Scientist: The target is a tyrosine specific protein phosphatases domain-containing protein from Pirellulaceae, possibly just one domain of it.

Target sequence: MLPYVLYVSVVWHVVRLLSREPKANALNDELVLSRRLLEHELPEGIASVVDLTCEFTEPKDRWSLQSYLCHPMLDGTGSTSNEIRELADEIIKMPKPVLIHCAQGHGRTGLVAAAVLIVSGEAKTAADAIAMIQAVRPGVELNKAQRLILEQI

Starting minibinder: HHHHGDDDEYRERIARVLKLLNEFMQEYYAAFQNGDTKKQIEVFNRFVKKLAKILKGDEKTFRKVINIVLKFMKALQ

The predicted pose of the binder on its target:
Amino acid sequence: MLPYVLYVSVVWHVVRLLSREPKANALNDELVLSRRLLEHELPEGIASVVDLTCEFTEPKDRWSLQSYLCHPMLDGTGSTSNEIRELADEIIKMPKPVLIHCAQGHGRTGLVAAAVLIVSGEAKTAADAIAMIQAVRPGVELNKAQRLILEQI
Amino acid sequence: HHHHGDDDEYRERIARVLKLLNEFMQEYYAAFQNGDTKKQIEVFNRFVKKLAKILKGDEKTFRKVINIVLKFMKALQ
């Protein structure tokens, strides 16, 4: 069986090279959404990073951050509405601006960013939160399970 | 707003490269596990030829993808 870590690393780098998608997009003055970043790719002025991956080692020691939160999420599943609400509450308290990322900056990043918008009151519904995110990062898509999680927070 | 027609060709190119890459990695790894050096070379050469067709006119990207694949092959050893 092909080693999983090696497989995902190769795929991630090839997608990065081929993608026309920006590495990061500002959602608002407080939140930035991104894919996994290389050491030199952290946007200027980021105070905090929320790392949602479990499959990579991040270069956080090379960044001058006020706060770093590692909350590994399995892609597509593994979280409850309570866990996501608690994570959103924690993110709201972090030094701003906060960069939230996973591997591609799509599903997991979109779920957590949408939860922050709902919990902070900037979005009324899951659909509103998703639409706000897609307006700045169109590649964000949440699967059915992730949408149900948002609807319950 | 410009996520439809242009995005279809862009996404189709990415999809073709990723499909080719996945086939290569699985075939190469199987040959590596079997100790079949001749097959390893054959699989790599076929990948290079097909990738060159997909990335025709983008030599810089082609070279970068080949470098990633060479690192994958080295990491198995």
């Amino acid at each position: 069986m092909l080693p999983y870590v090696l497989y995902v690393s190769v795929v991630w780098h090839v997608v990065r090279l081929l993608s026309r998608e920006p590495k990061a997009n500002a959602l608002n003055d407080e939140l930035v959404l991104s894919r996994r970043l290389l050491e030199h790719e952290l946007p200027e002025g980021i105070a905090s990073v929320v790392d949602l991956t479990c499959e990579f080692t991040e270069p956080k020691d090379r960044w001058s951050l006020q706060s770093y939160l590692c909350h590994p999420m399995l892609d597509g599943t593994g979280s409850t509405s309570n866990e996501i609400r608690e994570l959103a509450d924690e993110i709201i308290k972090m030094p701003k601006p906060v960069l939230i990322h996973c591997a591609q900056g799509h599903g997991r990043t979109g779920l957590v960013a949408a939860a922050v918008l709902i919990v902070s009151g900037e979005a009324k519904t899951a659909a509103d939160a998703i639409a706000m995110i897609q307006a700045v990062r169109p590649g964000v898509e949440l699967n059915k399970a992730q949408r149900l999680i948002l609807e319950q927070i | 707003h410009h996520h439809h027609g242009d995005d279809d060709e862009y996404r189709e190119r990415i999809a073709r490269v990723l499909k080719l890459l996945n086939e290569f990695m699985q075939e190469y790894y199987a040959a590596f596990q079997n100790g079949d050096t001749k097959k390893q070379i054959e699989v790599f050469n076929r990948f290079v030829k097909k990738l060159a067709k997909i990335l025709k006119g983008d030599e810089k990207t082609f070279r970068k993808v080949i470098n990633i694949v060479l690192k994958f092959m080295k990491a198995l050893q």

Colleague: Every structure and binding outcome here is a computed prediction rather than a measurement.

Scientist: Round one is I68V, in the binder's third helix. The isoleucine rests against target V10, H13, V14 and L17. What happens?

Colleague: The modelled interface improves, so the edit stays. Valine touches only target V10 and H13, while binder N22 gains a hydrogen bond to target Y7. Losing a methyl group may let the helices settle together more comfortably.

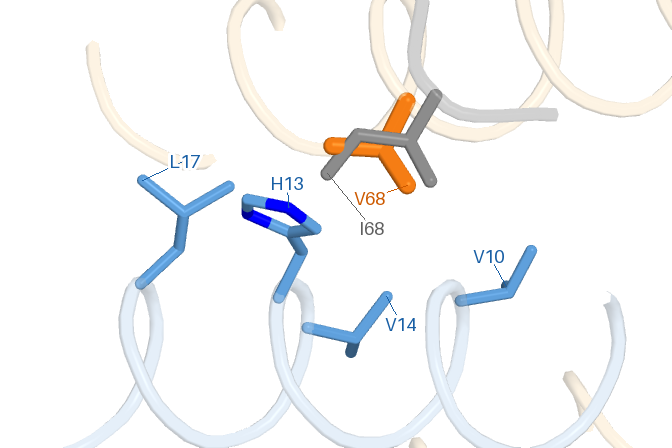
I68V beside target V10, H13, V14 and L17, with the old side chain gray, the new one orange and target residues blue. Dashes in these pictures mark polar contacts in a single prediction; the description keeps to bonds found in a majority of the models.

Scientist: Next come Y10H and N22D in the first helix. Y10 packs and hydrogen-bonds with target S19 and R20, and N22 has that bond to Y7.

Colleague: Predicted binding is stronger, and both carry forward. H10 hydrogen-bonds to target R20 and the backbone of L18, D22 keeps the Y7 bond, and binder D6 gains a salt bridge with R20. Histidine may fit this loop better, though either edit could be responsible.

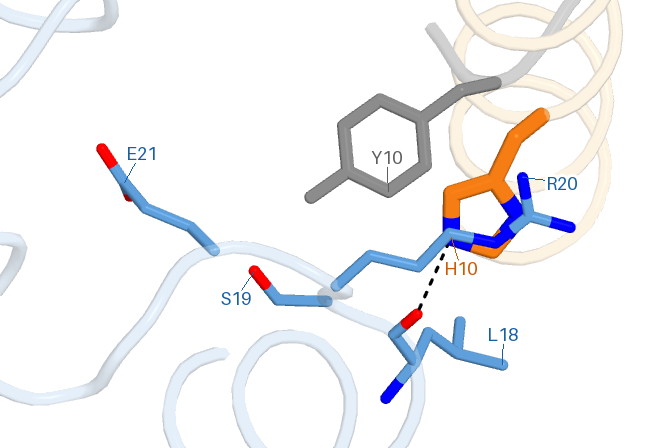
Y10H with target L18, S19, R20 and E21.

Scientist: What about D6K with L21F? D6 makes that salt bridge, and L21 lies against target V10, V11 and V14.

Colleague: The variant is far less likely to bind, by the model, and has no reliable pose. Lysine could repel target R20, or phenylalanine could crowd the valines.

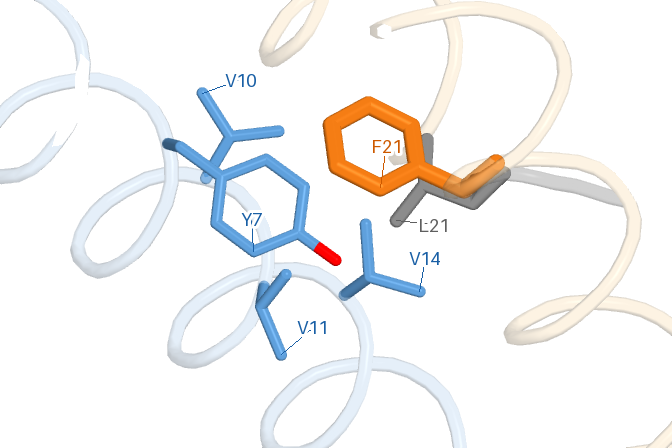
L21F with target Y7, V10, V11 and V14.

Scientist: And D22G alone, at the residue bonded to target Y7?

Colleague: It is a poorer predicted binder than the best design so far. Glycine makes no lasting target contact, and binder H10 loses its bond to target R20. Removing a hydrogen-bond acceptor and loosening the helix probably both cost something.

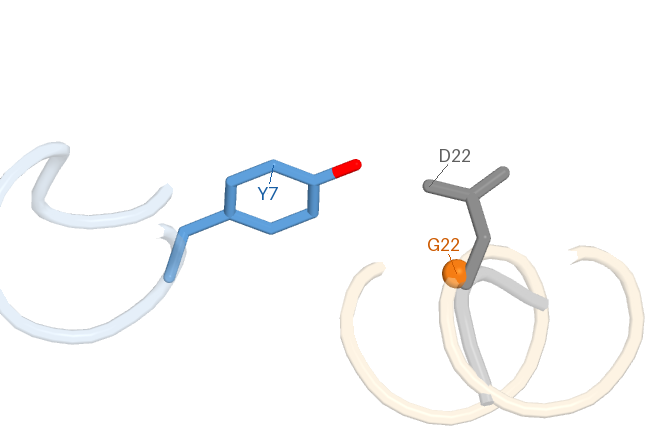
D22G with target Y7.

Scientist: This round pairs M25L with A75F. M25 touches target Y7 and V10, and A75, in the third helix, touches L6.

Colleague: Predicted binding is essentially unchanged, and neither is kept. L25 adds target L2, F75 stays on L6, and binder V65 reaches V14. But binder H10 loses its R20 bond, V68 leaves target V10, and L76 leaves L6. Gains and losses seem to cancel.

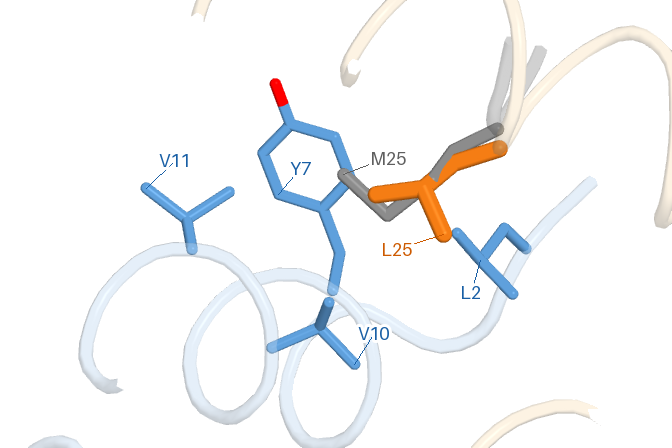
M25L with target L2, Y7, V10 and V11.

Scientist: Then L21I and F72M? L21 covers the three target valines, and F72 meets target L2, L6 and V10.

Colleague: The modelled interface deteriorates. I21 retains only target V14 and M72 loses L2, although binder L18 picks up V14. Both replacements are hydrophobic, so shape and reach probably matter here too.

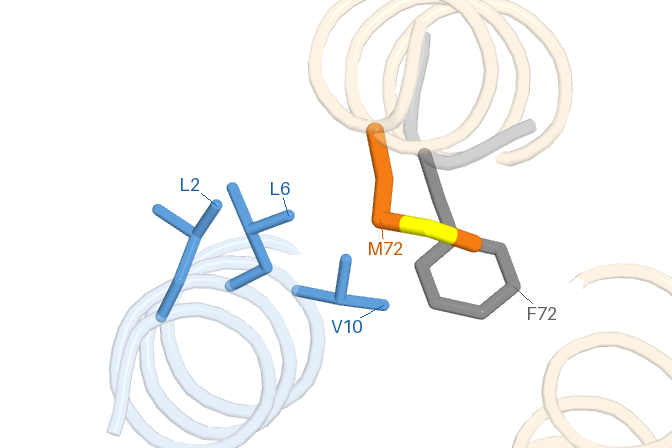
F72M with target L2, L6 and V10.

Scientist: Now D6P, M25L and Y29Q. D6 pairs with target R20, and M25 sits on Y7 and V10. Y29 lies along target M1, L2 and P3, hydrogen-bonding to the M1 backbone.

Colleague: Predicted binding is much weaker, with no dependable placement of the binder. M25L was tolerated in the earlier pair, so suspicion falls on losing the salt bridge, the aromatic ring, or both.

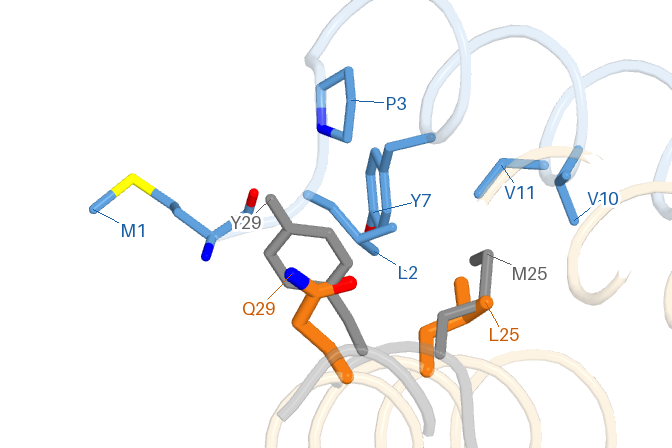
Y29Q and M25L with target M1, L2, P3, Y7, V10 and V11.

Scientist: How do Q26E and Y29H fare? Q26 only grazes target L2 and Y7, while Y29 covers the target's first three residues.

Colleague: They give a far poorer predicted binder. H29 still touches target M1 and L2, but loses P3 and the backbone bond, and E26 finds no steady partner. Histidine may be too short, or the new charge may be unwelcome beside this hydrophobic patch.

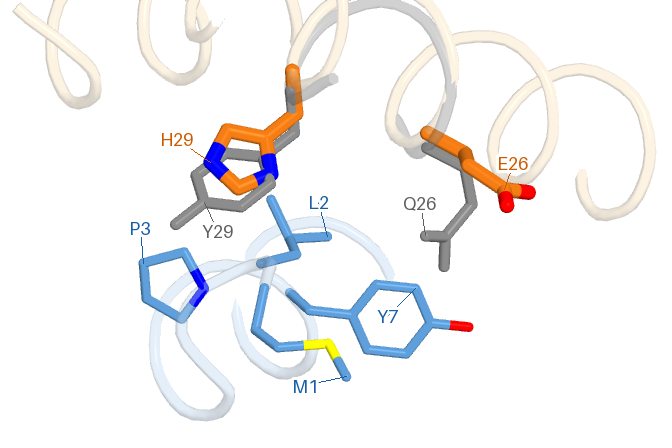
Y29H and Q26E with target M1, L2, P3 and Y7.

Scientist: Back at the residue bonded to target Y7, what does D22M do?

Colleague: The design is predicted to bind much more weakly. Methionine leans on Y7 without the hydrogen bond, which suggests that nonpolar contact cannot replace aspartate's interaction.

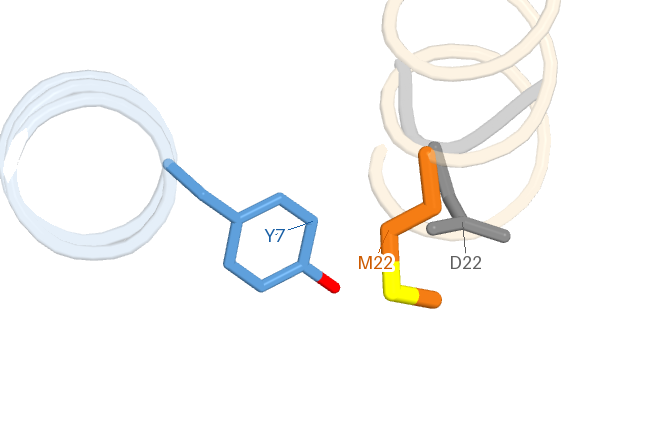
D22M with target Y7.

Scientist: And D22S with K64L? D22 has the Y7 bond, and K64, in the third helix, rests on target L17.

Colleague: The modelled interface deteriorates sharply. Yet serine keeps the bond, leucine keeps the L17 contact, and binder V65 gains target V14. The contacts don't explain this result.

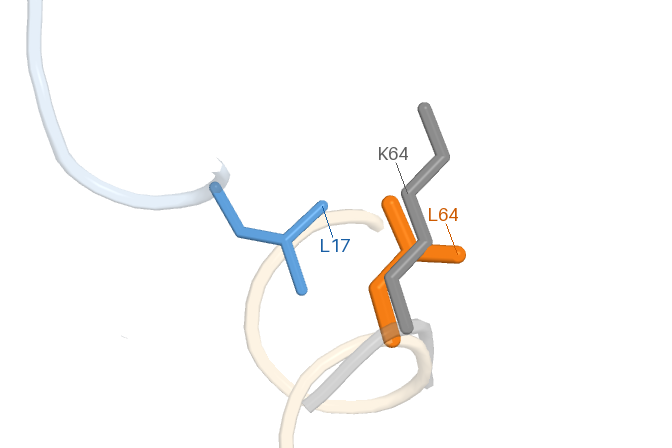
K64L with target L17.

Scientist: Next is V17L. That first-helix valine touches target L18.

Colleague: By the model, it is less likely to bind. Leucine touches the same target residue and gains no other, so perhaps its extra bulk fits poorly.

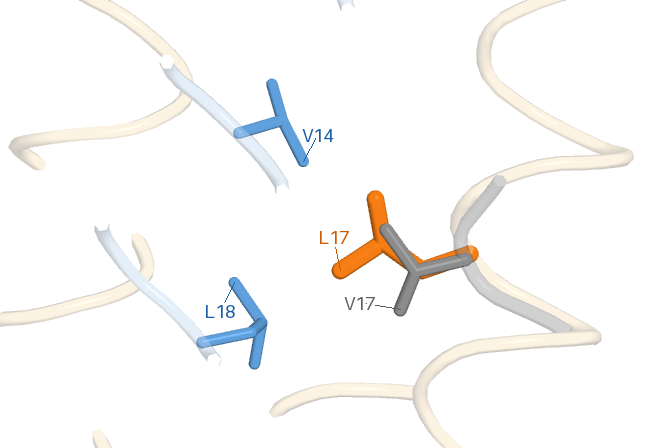
V17L with target V14 and L18.

Scientist: Consider H10Y with V17K. H10 bonds to target R20 and the L18 backbone, and V17 packs against target L18.

Colleague: Predicted binding is far weaker. Tyrosine packs on target R20 and bonds to its backbone, but both histidine bonds go, as does binder D6's salt bridge. K17 still touches target L18, though a charge probably suits that hydrophobic neighbor badly. Either edit could contribute.

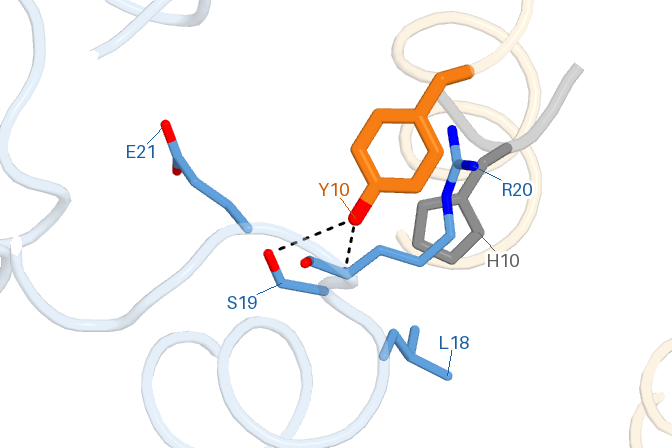
H10Y with target L18, S19, R20 and E21, the old binder laid onto the new pose.

Scientist: What of V17N and L76Q? V17 meets target L18, and L76, near the binder's end, meets target L6.

Colleague: That variant is much less likely to bind, by the model, and its position is uncertain. Both edits put polar amides where leucines need covering, which plausibly undermines the packing.

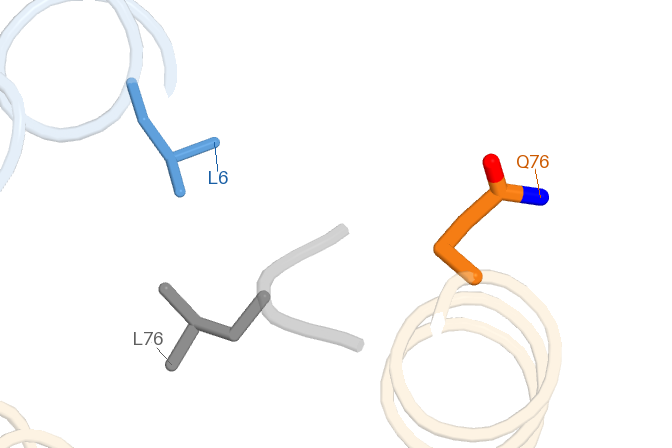
L76Q with target L6, the variant laid onto the earlier design's pose.

Scientist: Now V65I and N67P, both in the third helix. V65 just brushes target V14 and L17, and N67 has no regular target contact.

Colleague: This is a better predicted binder and becomes the best design so far. I65 packs against target V14, L17 and L18, and binder T61 also reaches L18, although H10 loses its R20 bond. Isoleucine may fill a gap. P67 stays off the target, and since proline usually disrupts helices, it may have a structural effect of its own.

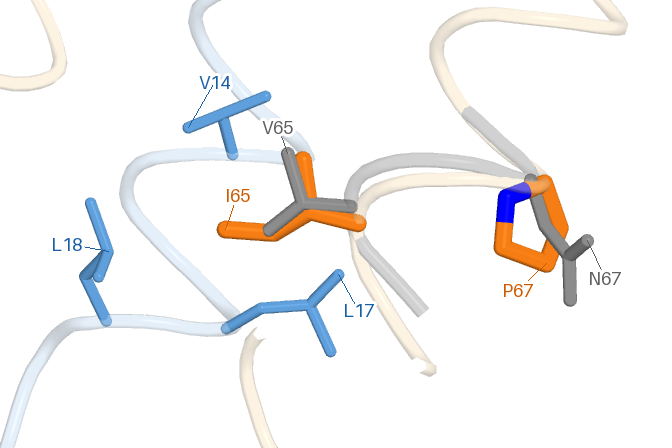
V65I and N67P with target V14, L17 and L18.

Scientist: Then Q26H, K53A and L70R. Q26 skims target L2 and Y7. Neither K53, in the second helix, nor L70, in the third, has a steady target contact.

Colleague: The design is predicted to bind more tightly, and all three are retained. H26 now packs against target L2 and Y7, while A53 and R70 remain uninvolved in contacts. The ring's broader face is a plausible reason, but no variant tests it alone.

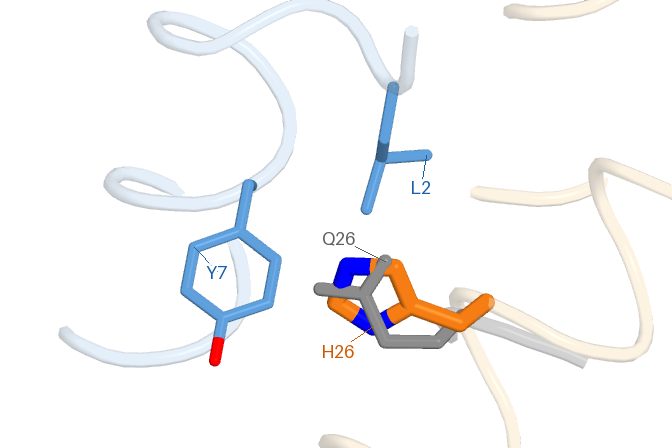
Q26H with target L2 and Y7.

Scientist: What about L18Y with L55V? Binder L18 sits on target V15, and L55, in the second helix, barely reaches target L18.

Colleague: The modelled interface deteriorates greatly, and the binder shifts. Y18 touches target V11 and V15 and hydrogen-bonds to Q104, while V55 meets target L18. Other contacts rearrange, with binder V17 moving from target L18 to V11 and L21 losing V10. The large ring may force a poorer alignment despite its new bond.

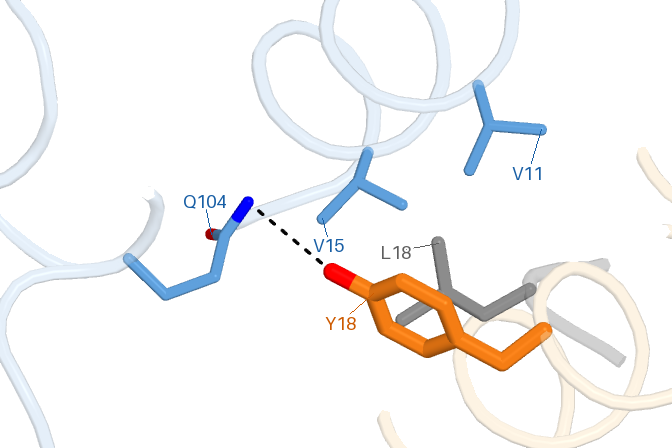
L18Y with target V11, V15 and Q104, the old binder laid onto the new pose.

Scientist: And L18V with L21R? Binder L18 covers target V15, and L21 covers V10, V11 and V14.

Colleague: Predicted binding is much weaker, again with a shifted pose. V18 hardly touches target V11 and V15, and R21 keeps only V11. Binder D22 loses its Y7 bond, and V17 slides from target L18 to V14. Shortening one leucine and putting charge among the valines probably spoils the central packing.

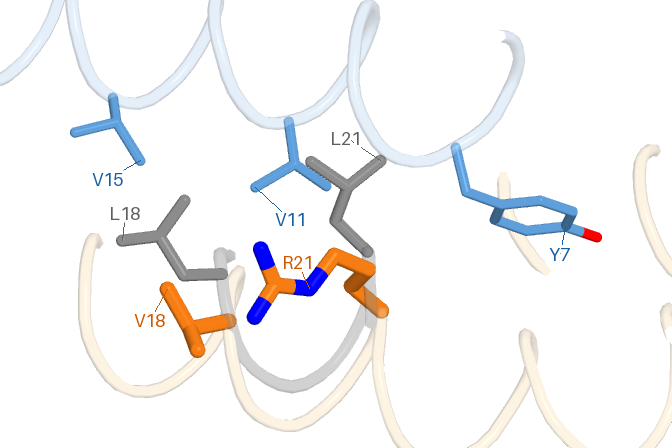
L21R and L18V with target Y7, V11 and V15, the old binder laid onto the new pose.

Scientist: Take Y29I and V68Q. Y29 holds target M1, L2 and P3, and V68 touches target V10 and H13.

Colleague: The pair makes a poorer predicted binder. I29 only grazes target P3, and Q68 keeps just H13. Binder T61 gains target L17, but H26 loses L2 and L76 loses L6. Isoleucine lacks tyrosine's reach and hydroxyl, and polar glutamine may suit target V10 poorly.

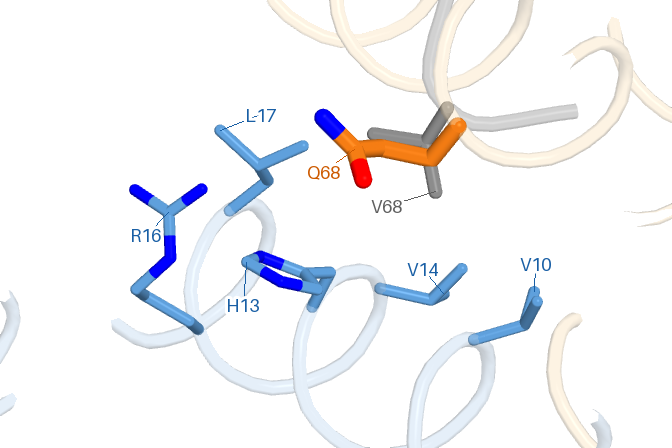
V68Q with target V10, H13, V14, R16 and L17.

Scientist: Which design comes out best overall?

Colleague: The one carrying Y10H, N22D, Q26H, K53A, V65I, N67P, I68V and L70R. It is a far better predicted binder than the start, with a confidently modelled interface.

Final sequence: HHHHGDDDEHRERIARVLKLLDEFMHEYYAAFQNGDTKKQIEVFNRFVKKLAAILKGDEKTFRKIIPVVRKFMKALQ

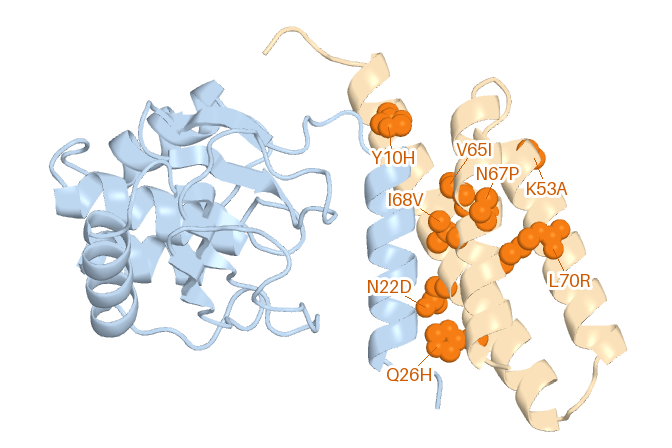
The whole final complex, with the target pale blue, the binder pale orange and side chains that differ from the start as orange spheres.

Scientist: So what does this target want from a binder?

Colleague: The predictions favor close hydrophobic cover of the target helix from L6 to L18. The binder's first helix supplies I14, V17, L18, L21 and M25, and its third supplies I65, V68, F72, A75 and L76, flanked by T61 and K64. Size appears to matter, since valine beats the next larger residue tried at both 17 and 68.

Around that patch, they favor binder Y29 against the target's N-terminus, H26 on L2 and Y7, and aspartate at 22 bonding to Y7. At the other end, binder H10 bonds to the target L18 backbone and D6 pairs with R20.

They disfavor polar or charged residues in the hydrophobic patch, large rings at binder 18 or 21, and replacing D6, D22 or Y29. Most of that evidence comes from combined edits, so the single changes at 17, 22 and 68 are the firmest guides.